# Shaping a minibinder for the Obg domain

Our target is the Obg domain of the GTPase Obg from Mycolicibacterium paratuberculosis. The site is mostly loops, alongside a short strand and a little helix.

Target sequence: PRFVDRVVIHARAGSGGNGCASVHREKFKPLGGPDGGNGGRGGSIVFVVDPQVHTLLDFHFHPHISAPSGKQGMGNNRDGAAGADLEVKVPDGTVVLDENGRLLADLVGAGTRFEAAAGGRGGLGNAALASRARKAPGFALLGEPGETRELTLELKTV

Our starting minibinder, 84 residues long: QKLVLREGNPNPELTNPDGEPEPGQVILELPGEDMTMEEVIEWGIERVENVLDAMDEDDDPEIRERLELALEKLEEFLERARRQ

The predicted pose of the binder on its target:
């Protein structure tokens, strides 16, 4: 007999942290130099097949999953920390569909991994934008949003 | 529109409180105190254009892409500011 356990979840990867536009000021450099570091990348959401996980029940109770964002860049050329990836365990045989019902993955085999939502790119600090030809830029880039996905998980039964 | 500017601050604190960042948004280091929003945005456009103009084939094309998006967003902010 066929049983299909099906759940809609909302996955939100972390955003990248913002770049920093700081300028290092010294008594012999009135304008200083750009020393802003990059933001860290956001954490991704990754499904991992775990043979000890047999149901999608946890997703029915907790359909909203999110990974942390990266931290902002800092002065003195210090980059922000990356957001940790969120590993989400799923049963062997879990099928992942997008919001339009399109098959994204059929997750078979212990340890199979699937990136469900990509973390956002970290922003660029003004130090990363500078060069000899490009003096102090005067700006930094903000981090980019992580992916937000509406996913349907289906579990095939024997 | 999440353009936030901090002049000469050694603390990298981001002053954009609106939550989620958007691609192409920038933090500008203003040259002075008494600028209208239109002047701030025009100055930002100039700064981004200066970087783009100085880039060559050895520069990371992803950086060019992000800067071009930043210009697009700044131009949207400028249009909004001029309607006031």
């Amino acid at each position: 007999p066929r049983f299909v356990d099906r759940v809609v979840i909302h996955a939100r990867a972390g955003s990248g942290g913002n770049g920093c536009a700081s300028v290092h000021r010294e008594k012999f450099k009135p304008l200083g130099g750009p020393d802003g570091g990059n933001g860290g990348r956001g954490g991704s959401i990754v499904f991992v097949v775990d043979p000890q996980v047999h149901t999608l029940l946890d997703f029915h109770f907790h359909p909203h999953i999110s990974a942390p964002s990266g931290k902002q860049g800092m002065g003195n050329n210090r980059d922000g920390a990356a957001g940790a990836d969120l590993e989400v365990k799923v049963p062997d045989g879990t099928v992942v569909l997008d919001e339009n019902g399109r098959l994204l993955a059929d997750l078979v085999g212990a340890g199979t991994r699937f990136e469900a939502a990509a973390g956002g790119r970290g922003g660029l600090g003004n130090a990363a934008l500078a060069s000899r030809a490009r003096k102090a830029p005067g700006f930094a880039l903000l981090g980019e949003p992580g992916e937000t996905r509406e996913l349907t998980l289906e579990l095939k039964t024997v | 529109q999440k353009l936030v500017l901090r002049e000469g601050n050694p603390n990298p604190e981001l002053t954009n409180p609106d939550g989620e960042p958007e691609p192409g948004q920038v933090i500008l280091e203003l040259p002075g105190e008494d600028m209208t929003m239109e002047e701030v945005i025009e100055w930002g456009i100039e700064r981004v254009e200066n970087v783009l103009d100085a880039m060559d084939e050895d520069d990371d094309p992803e950086i060019r892409e992000r800067l071009e998006l930043a210009l697009e967003k700044l131009e949207e902010f400028l249009e909004r500011a001029r309607r006031q």

The binder lays a strand along the target's Gly138 to Leu142, while two helices cover Phe139 and reach toward Leu124 and Arg121. Every structure and binding effect here, however believable, is computed rather than measured. We compare each mutant with the baseline, the best design so far.

## 1. A70V

We begin in the binder's second helix, where Ala70 grazes the target's Leu141. Valine here is predicted to impair binding. The mutant has no reliable pose, but a branched side chain may be too bulky for this spot.

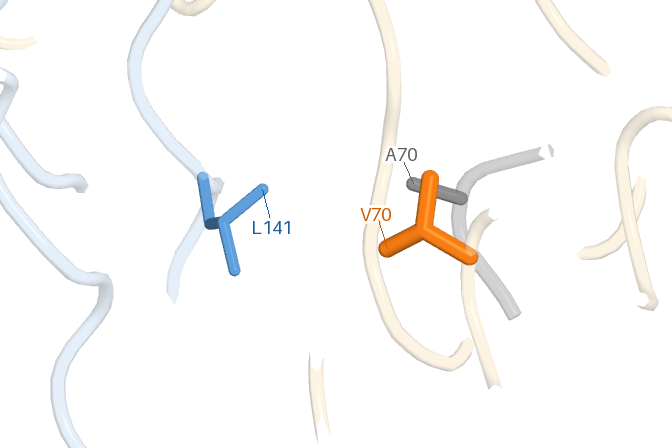
A70V beside target Leu141, with the old side chain gray, the new one orange and target residues blue. Here and below, any dashes link polar atoms that lie close in one sampled model; a bond that most other predictions lack is treated as absent in the text.

## 2. E20Q

Glu20, in a binder loop, has no lasting contact with the target. Predicted binding is essentially unchanged. Glutamine finds no partner either, so this charge seems to matter little.

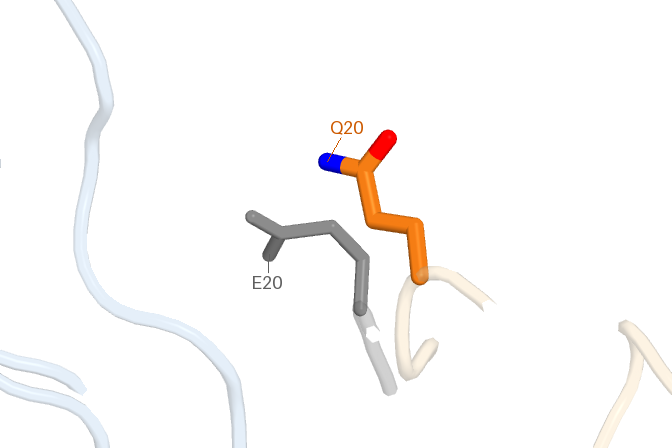
E20Q, with the old binder overlaid on the new pose and no target residue close enough to draw.

## 3. E20M/I63L

Now Glu20 changes together with Ile63, which rests on the target's Leu124 from the second helix. Again, predicted binding holds about level. Met20 brushes the target's Arg12, and Leu63 its Leu124 and Leu129, probably too lightly to add anything.

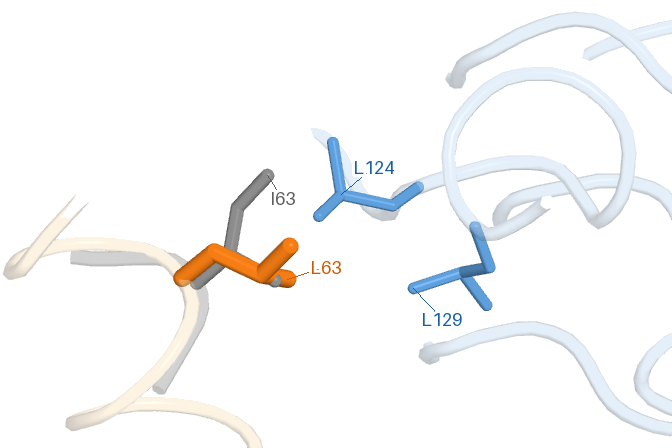
I63L with target Leu124 and Leu129.

## 4. P21R/I27K

The binder's loop residue Pro21 lies against target Gly143, while its strand residue Ile27 touches Leu142 and shares a backbone hydrogen bond with Ala140. This pair is predicted to improve binding, and becomes our baseline.

Arg21 hydrogen-bonds to the target's Asn18 and Gly143 backbone, and packs against Leu142 and Pro145. Lys27 keeps isoleucine's contacts. Elsewhere, binder Glu13 engages Asn18 and Leu142, and binder Asn11 meets Ala21. Arginine's long reach and polar tip offer a plausible explanation, though neither edit is tested alone.

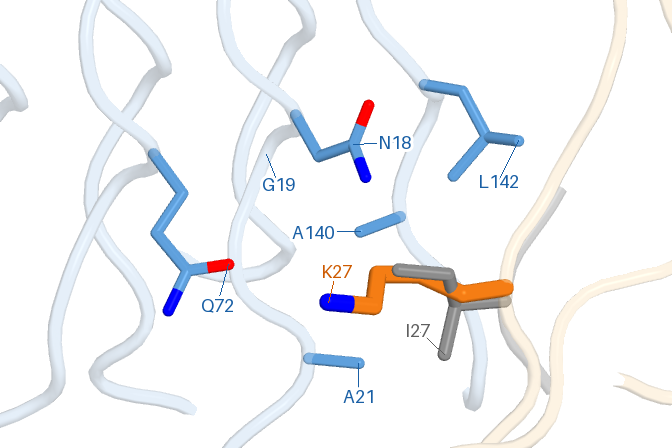
I27K amid target residues including Asn18, Ala140 and Leu142.

## 5. E13P/A70L

Take that loop residue Glu13, with its hold on target Asn18 and Leu142, and Ala70, at the edge of Leu141. Predicted binding is much weaker, and no dependable pose emerges. Proline cannot supply glutamate's hydrogen bond, and leucine may crowd position 70; either could be responsible.

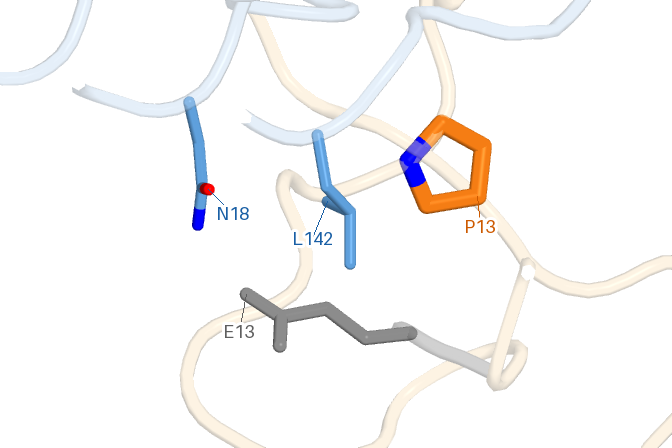
E13P near target Asn18 and Leu142, with the mutant overlaid on the baseline pose.

## 6. E13R

Here Glu13, which contacts target Asn18 and Leu142, changes by itself. The edit is predicted to impair binding severely. Arg13 loses the hydrogen bond and only skims Leu142. The binder's Asn11, Arg21 and Trp43 also lose their packing on Ala21, Leu142 and Gly138, respectively. Glutamate probably helps organize this loop, where another positive charge near Arg21 may be unwelcome.

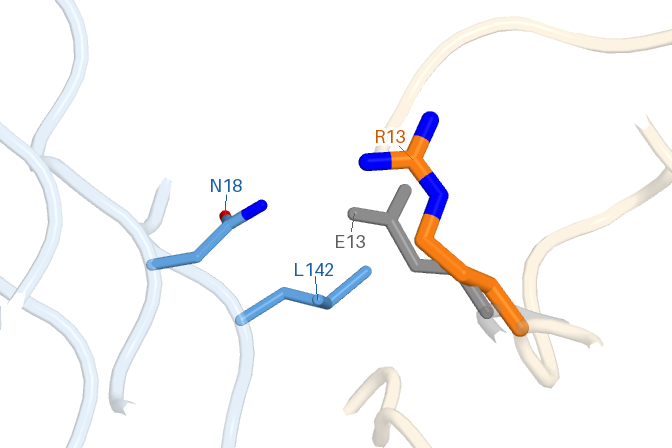
E13R with target Asn18 and Leu142.

## 7. E29F/E65Q

Just beyond the binder's strand, Glu29 touches target Ala21, hydrogen-bonds to Asn126 and pairs its backbone with Gly138. Glu65, in the second helix, forms a salt bridge with Arg121. Predicted binding weakens.

Phe29 retains only the Gly138 contacts, Gln65 has no steady partner, and binder Asn11 and Trp43 lose their packing. A rigid ring may fit poorly, or the missing salt bridge may be the cost.

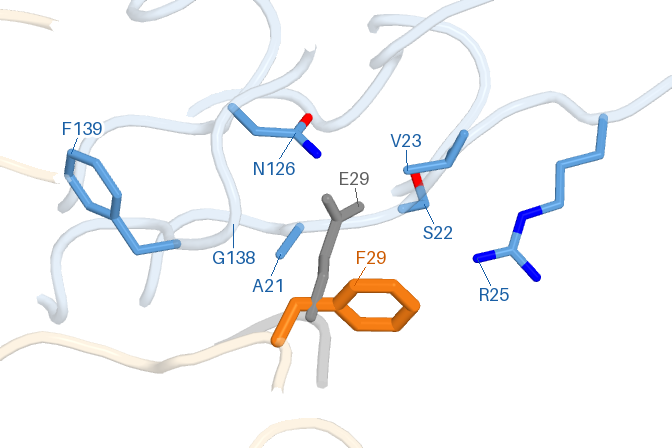
E29F amid target residues including Ala21, Asn126 and Gly138.

## 8. P23V/L67G

The binder's Pro23 sits in a loop against target Glu144, and Leu67, in the second helix, packs on Leu129 and Phe139. Together these edits are predicted to impair binding sharply. With no trustworthy pose, we can only reason from chemistry: glycine removes a hydrophobic contact and tends to loosen helices, while losing proline may relax the loop.

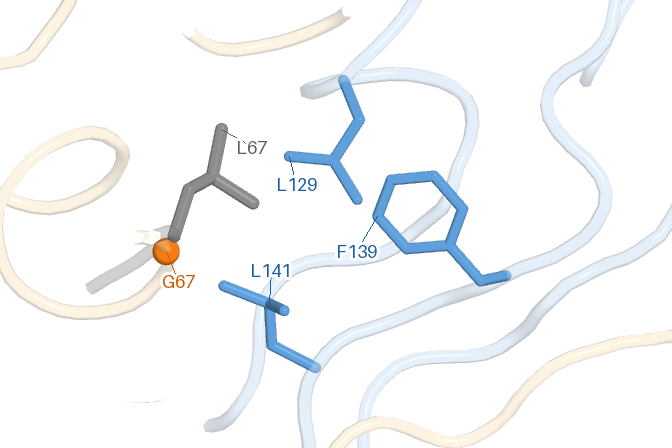
L67G with target Leu129, Phe139 and Leu141.

## 9. E29K/I63P

We return to the binder's Glu29, against target Ala21, Asn126 and Gly138, and Ile63, against Leu124. Predicted binding is far weaker, without a convincing pose. Proline could disrupt the second helix, though the charge reversal at position 29 may also contribute.

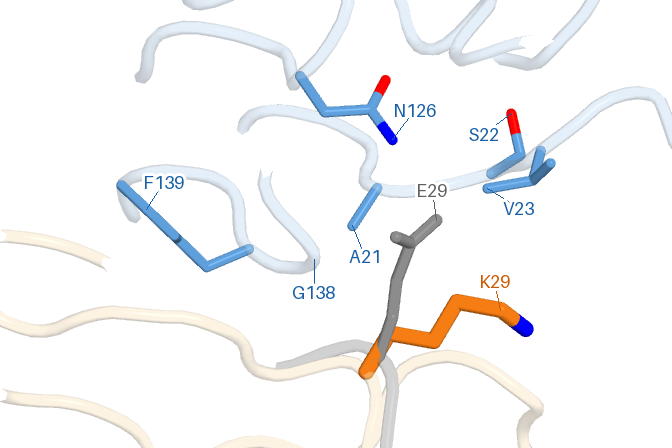
E29K amid target residues including Ala21, Asn126 and Gly138.

## 10. E62D/L67E

Both positions belong to the binder's second helix: Glu62 forms a salt bridge with target Arg121, and Leu67 contacts Leu129 and Phe139. The result is much weaker predicted binding. The pose is unresolved, but a charge against that hydrophobic patch is likely costly, and the shorter aspartate may struggle to reach Arg121.

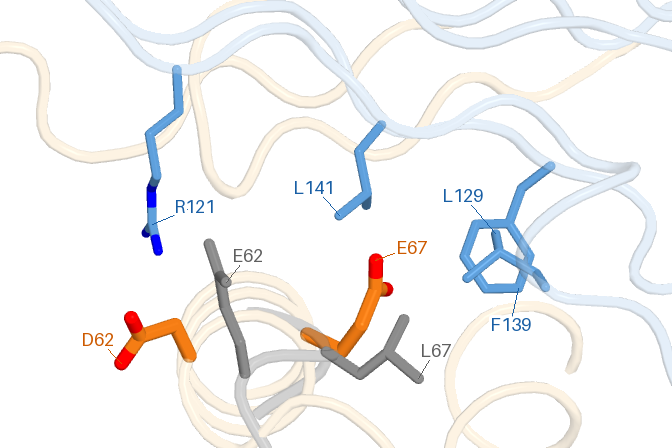
E62D/L67E near target Arg121, Leu129, Phe139 and Leu141, with the mutant overlaid on the baseline pose.

## 11. A70M

The binder's Ala70, just within reach of target Leu141, now becomes methionine. This is predicted to impair binding greatly, and the placement becomes uncertain. Since both branched valine and flexible methionine fare poorly, the limit seems to be size.

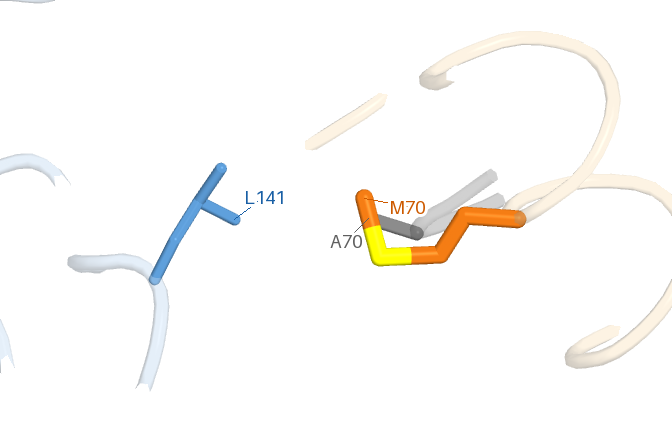
A70M beside target Leu141, with the mutant overlaid on the baseline pose.

## 12. R21I/A70L

The binder's Arg21 hydrogen-bonds to target Asn18 and Gly143 and packs on Leu142 and Pro145, while Ala70 borders Leu141. Predicted binding drops steeply, leaving no credible pose. Isoleucine cannot make arginine's side-chain hydrogen bonds, but crowding at position 70 might account for the loss by itself.

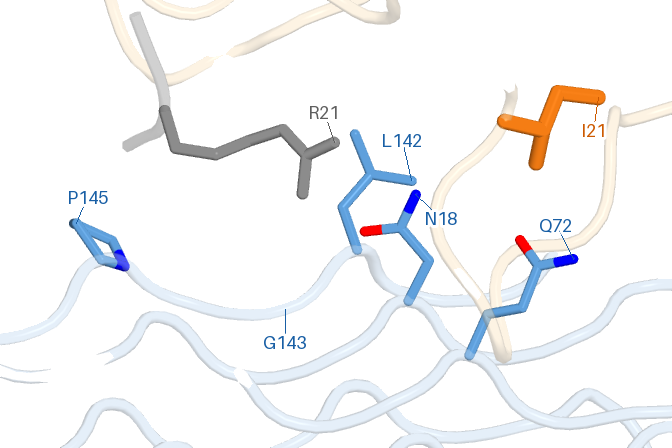
R21I near target Asn18, Leu142, Gly143 and Pro145, with the mutant overlaid on the baseline pose.

## 13. R47Q

In the binder's first helix, Arg47 packs on target Phe139 and hydrogen-bonds to the backbone of Ala136 and Pro137. With glutamine, predicted binding is stronger, and we carry the edit forward.

Gln47 stays on Phe139 and bonds to the Gly138 backbone instead, although binder Asn11 loses touch with Ala21. A shorter, neutral side chain may fit better here, and may avoid repulsion from the target's Arg134.

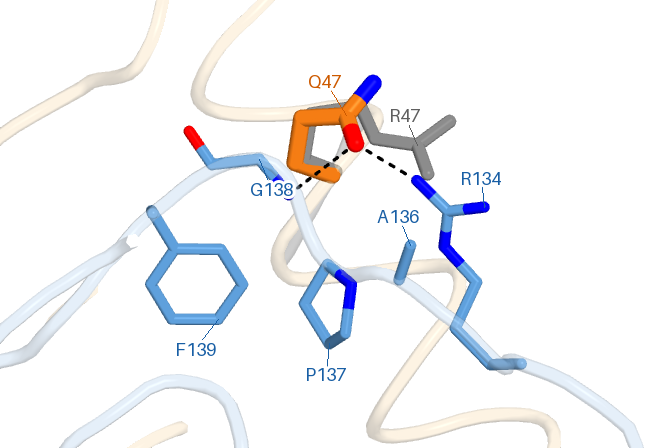
R47Q with target Arg134, Ala136, Pro137, Gly138 and Phe139.

## 14. E7N/E29M

The binder's loop residue Glu7 has no steady target partner, and in this baseline Glu29 contacts only Gly138, through packing and a backbone hydrogen bond. The mutant is predicted to improve binding, so both edits join the baseline.

Met29 keeps those contacts and spreads across the target's Ala21, Ser22 and Val23. Asn7 remains unengaged, and binder Arg66 leaves Leu124. Flexible, nonpolar methionine may follow this surface better than phenylalanine does, though we cannot separate its effect from that of Asn7.

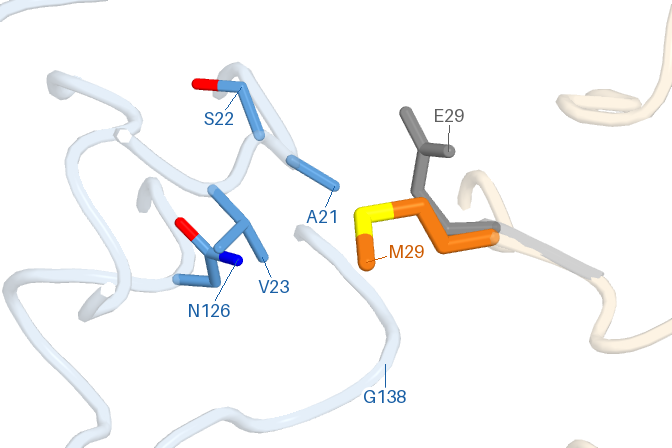
E29M with target Ala21, Ser22, Val23, Asn126 and Gly138.

## 15. A54D

From the binder's first helix, Ala54 lightly touches target Ser131, Ala133 and Arg134. Predicted binding hardly moves, so we keep the baseline. Asp54 does hydrogen-bond to Ser131 and pack against it and Ala133. Perhaps the cost of pulling water off a charged group cancels that gain.

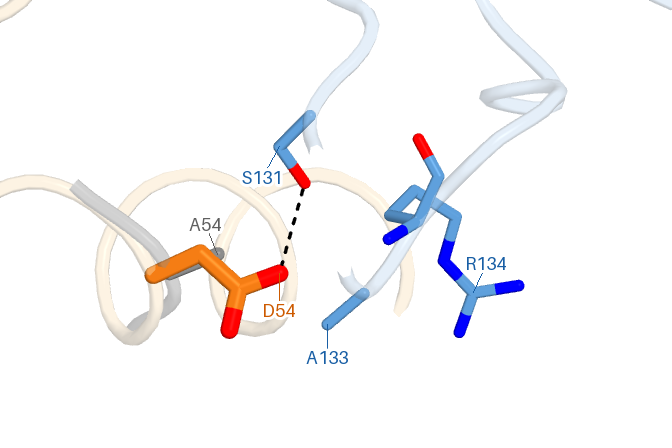
A54D with target Ser131, Ala133 and Arg134.

## 16. N11T

The binder's loop residue Asn11 currently has no persistent target contact. Threonine leaves predicted binding about the same, and is not adopted. Thr11 packs on target Ala21, binder Lys27 gains packing on Ala140 and Leu142, and binder Arg66 trades Leu141 for Leu124. These added contacts bring no clear benefit.

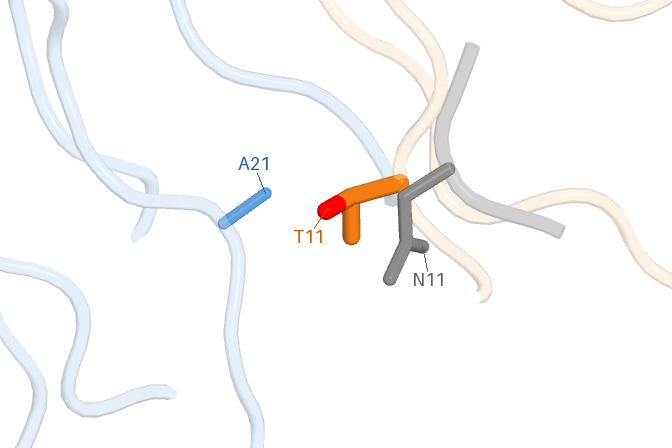
N11T beside target Ala21.

## What this target wants

Our best design comes from mutant 14 and carries E7N/P21R/I27K/E29M/R47Q. Its predicted binding is much stronger than the starting design's, and its interface is modelled with confidence.

Final sequence: QKLVLRNGNPNPELTNPDGEREPGQVKLMLPGEDMTMEEVIEWGIEQVENVLDAMDEDDDPEIRERLELALEKLEEFLERARRQ

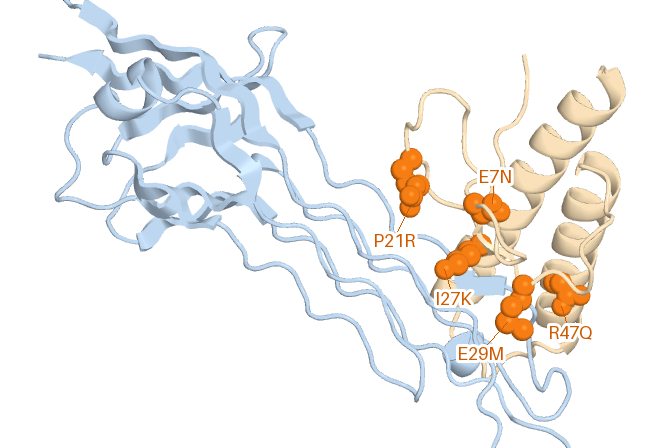
The final complex, with the target pale blue, the binder pale orange and side chains changed from the start shown as orange spheres.

The predictions favor a binder that pairs backbone to backbone with the target: positions 25, 27 and 29 meet Leu142, Ala140 and Gly138. Around that spine, they favor flexible, nonpolar Met29 against the target's Ala21 to Val23, and the polar tips of Glu13 and Arg21 on its Asn18.

Hydrophobic side chains carry the helical face. The binder's Val48, Val51 and Leu67 cover target Phe139, with Leu67 also reaching Leu129 and Leu141, and Ile63 resting on Leu124. At the margins, neutral Gln47 is preferred to arginine, while binder Glu62 and Arg66 form salt bridges with target Arg121 and Glu144.

The clearest things the predictions advise against are enlarging the binder's Ala70 and putting arginine at position 13. Paired edits also warn, less certainly, against proline at 63, glycine or a charge at 67, and phenylalanine or lysine at 29. Binder positions 11, 20 and 54 tolerate the changes tried, a reminder that an extra contact need not mean stronger predicted binding.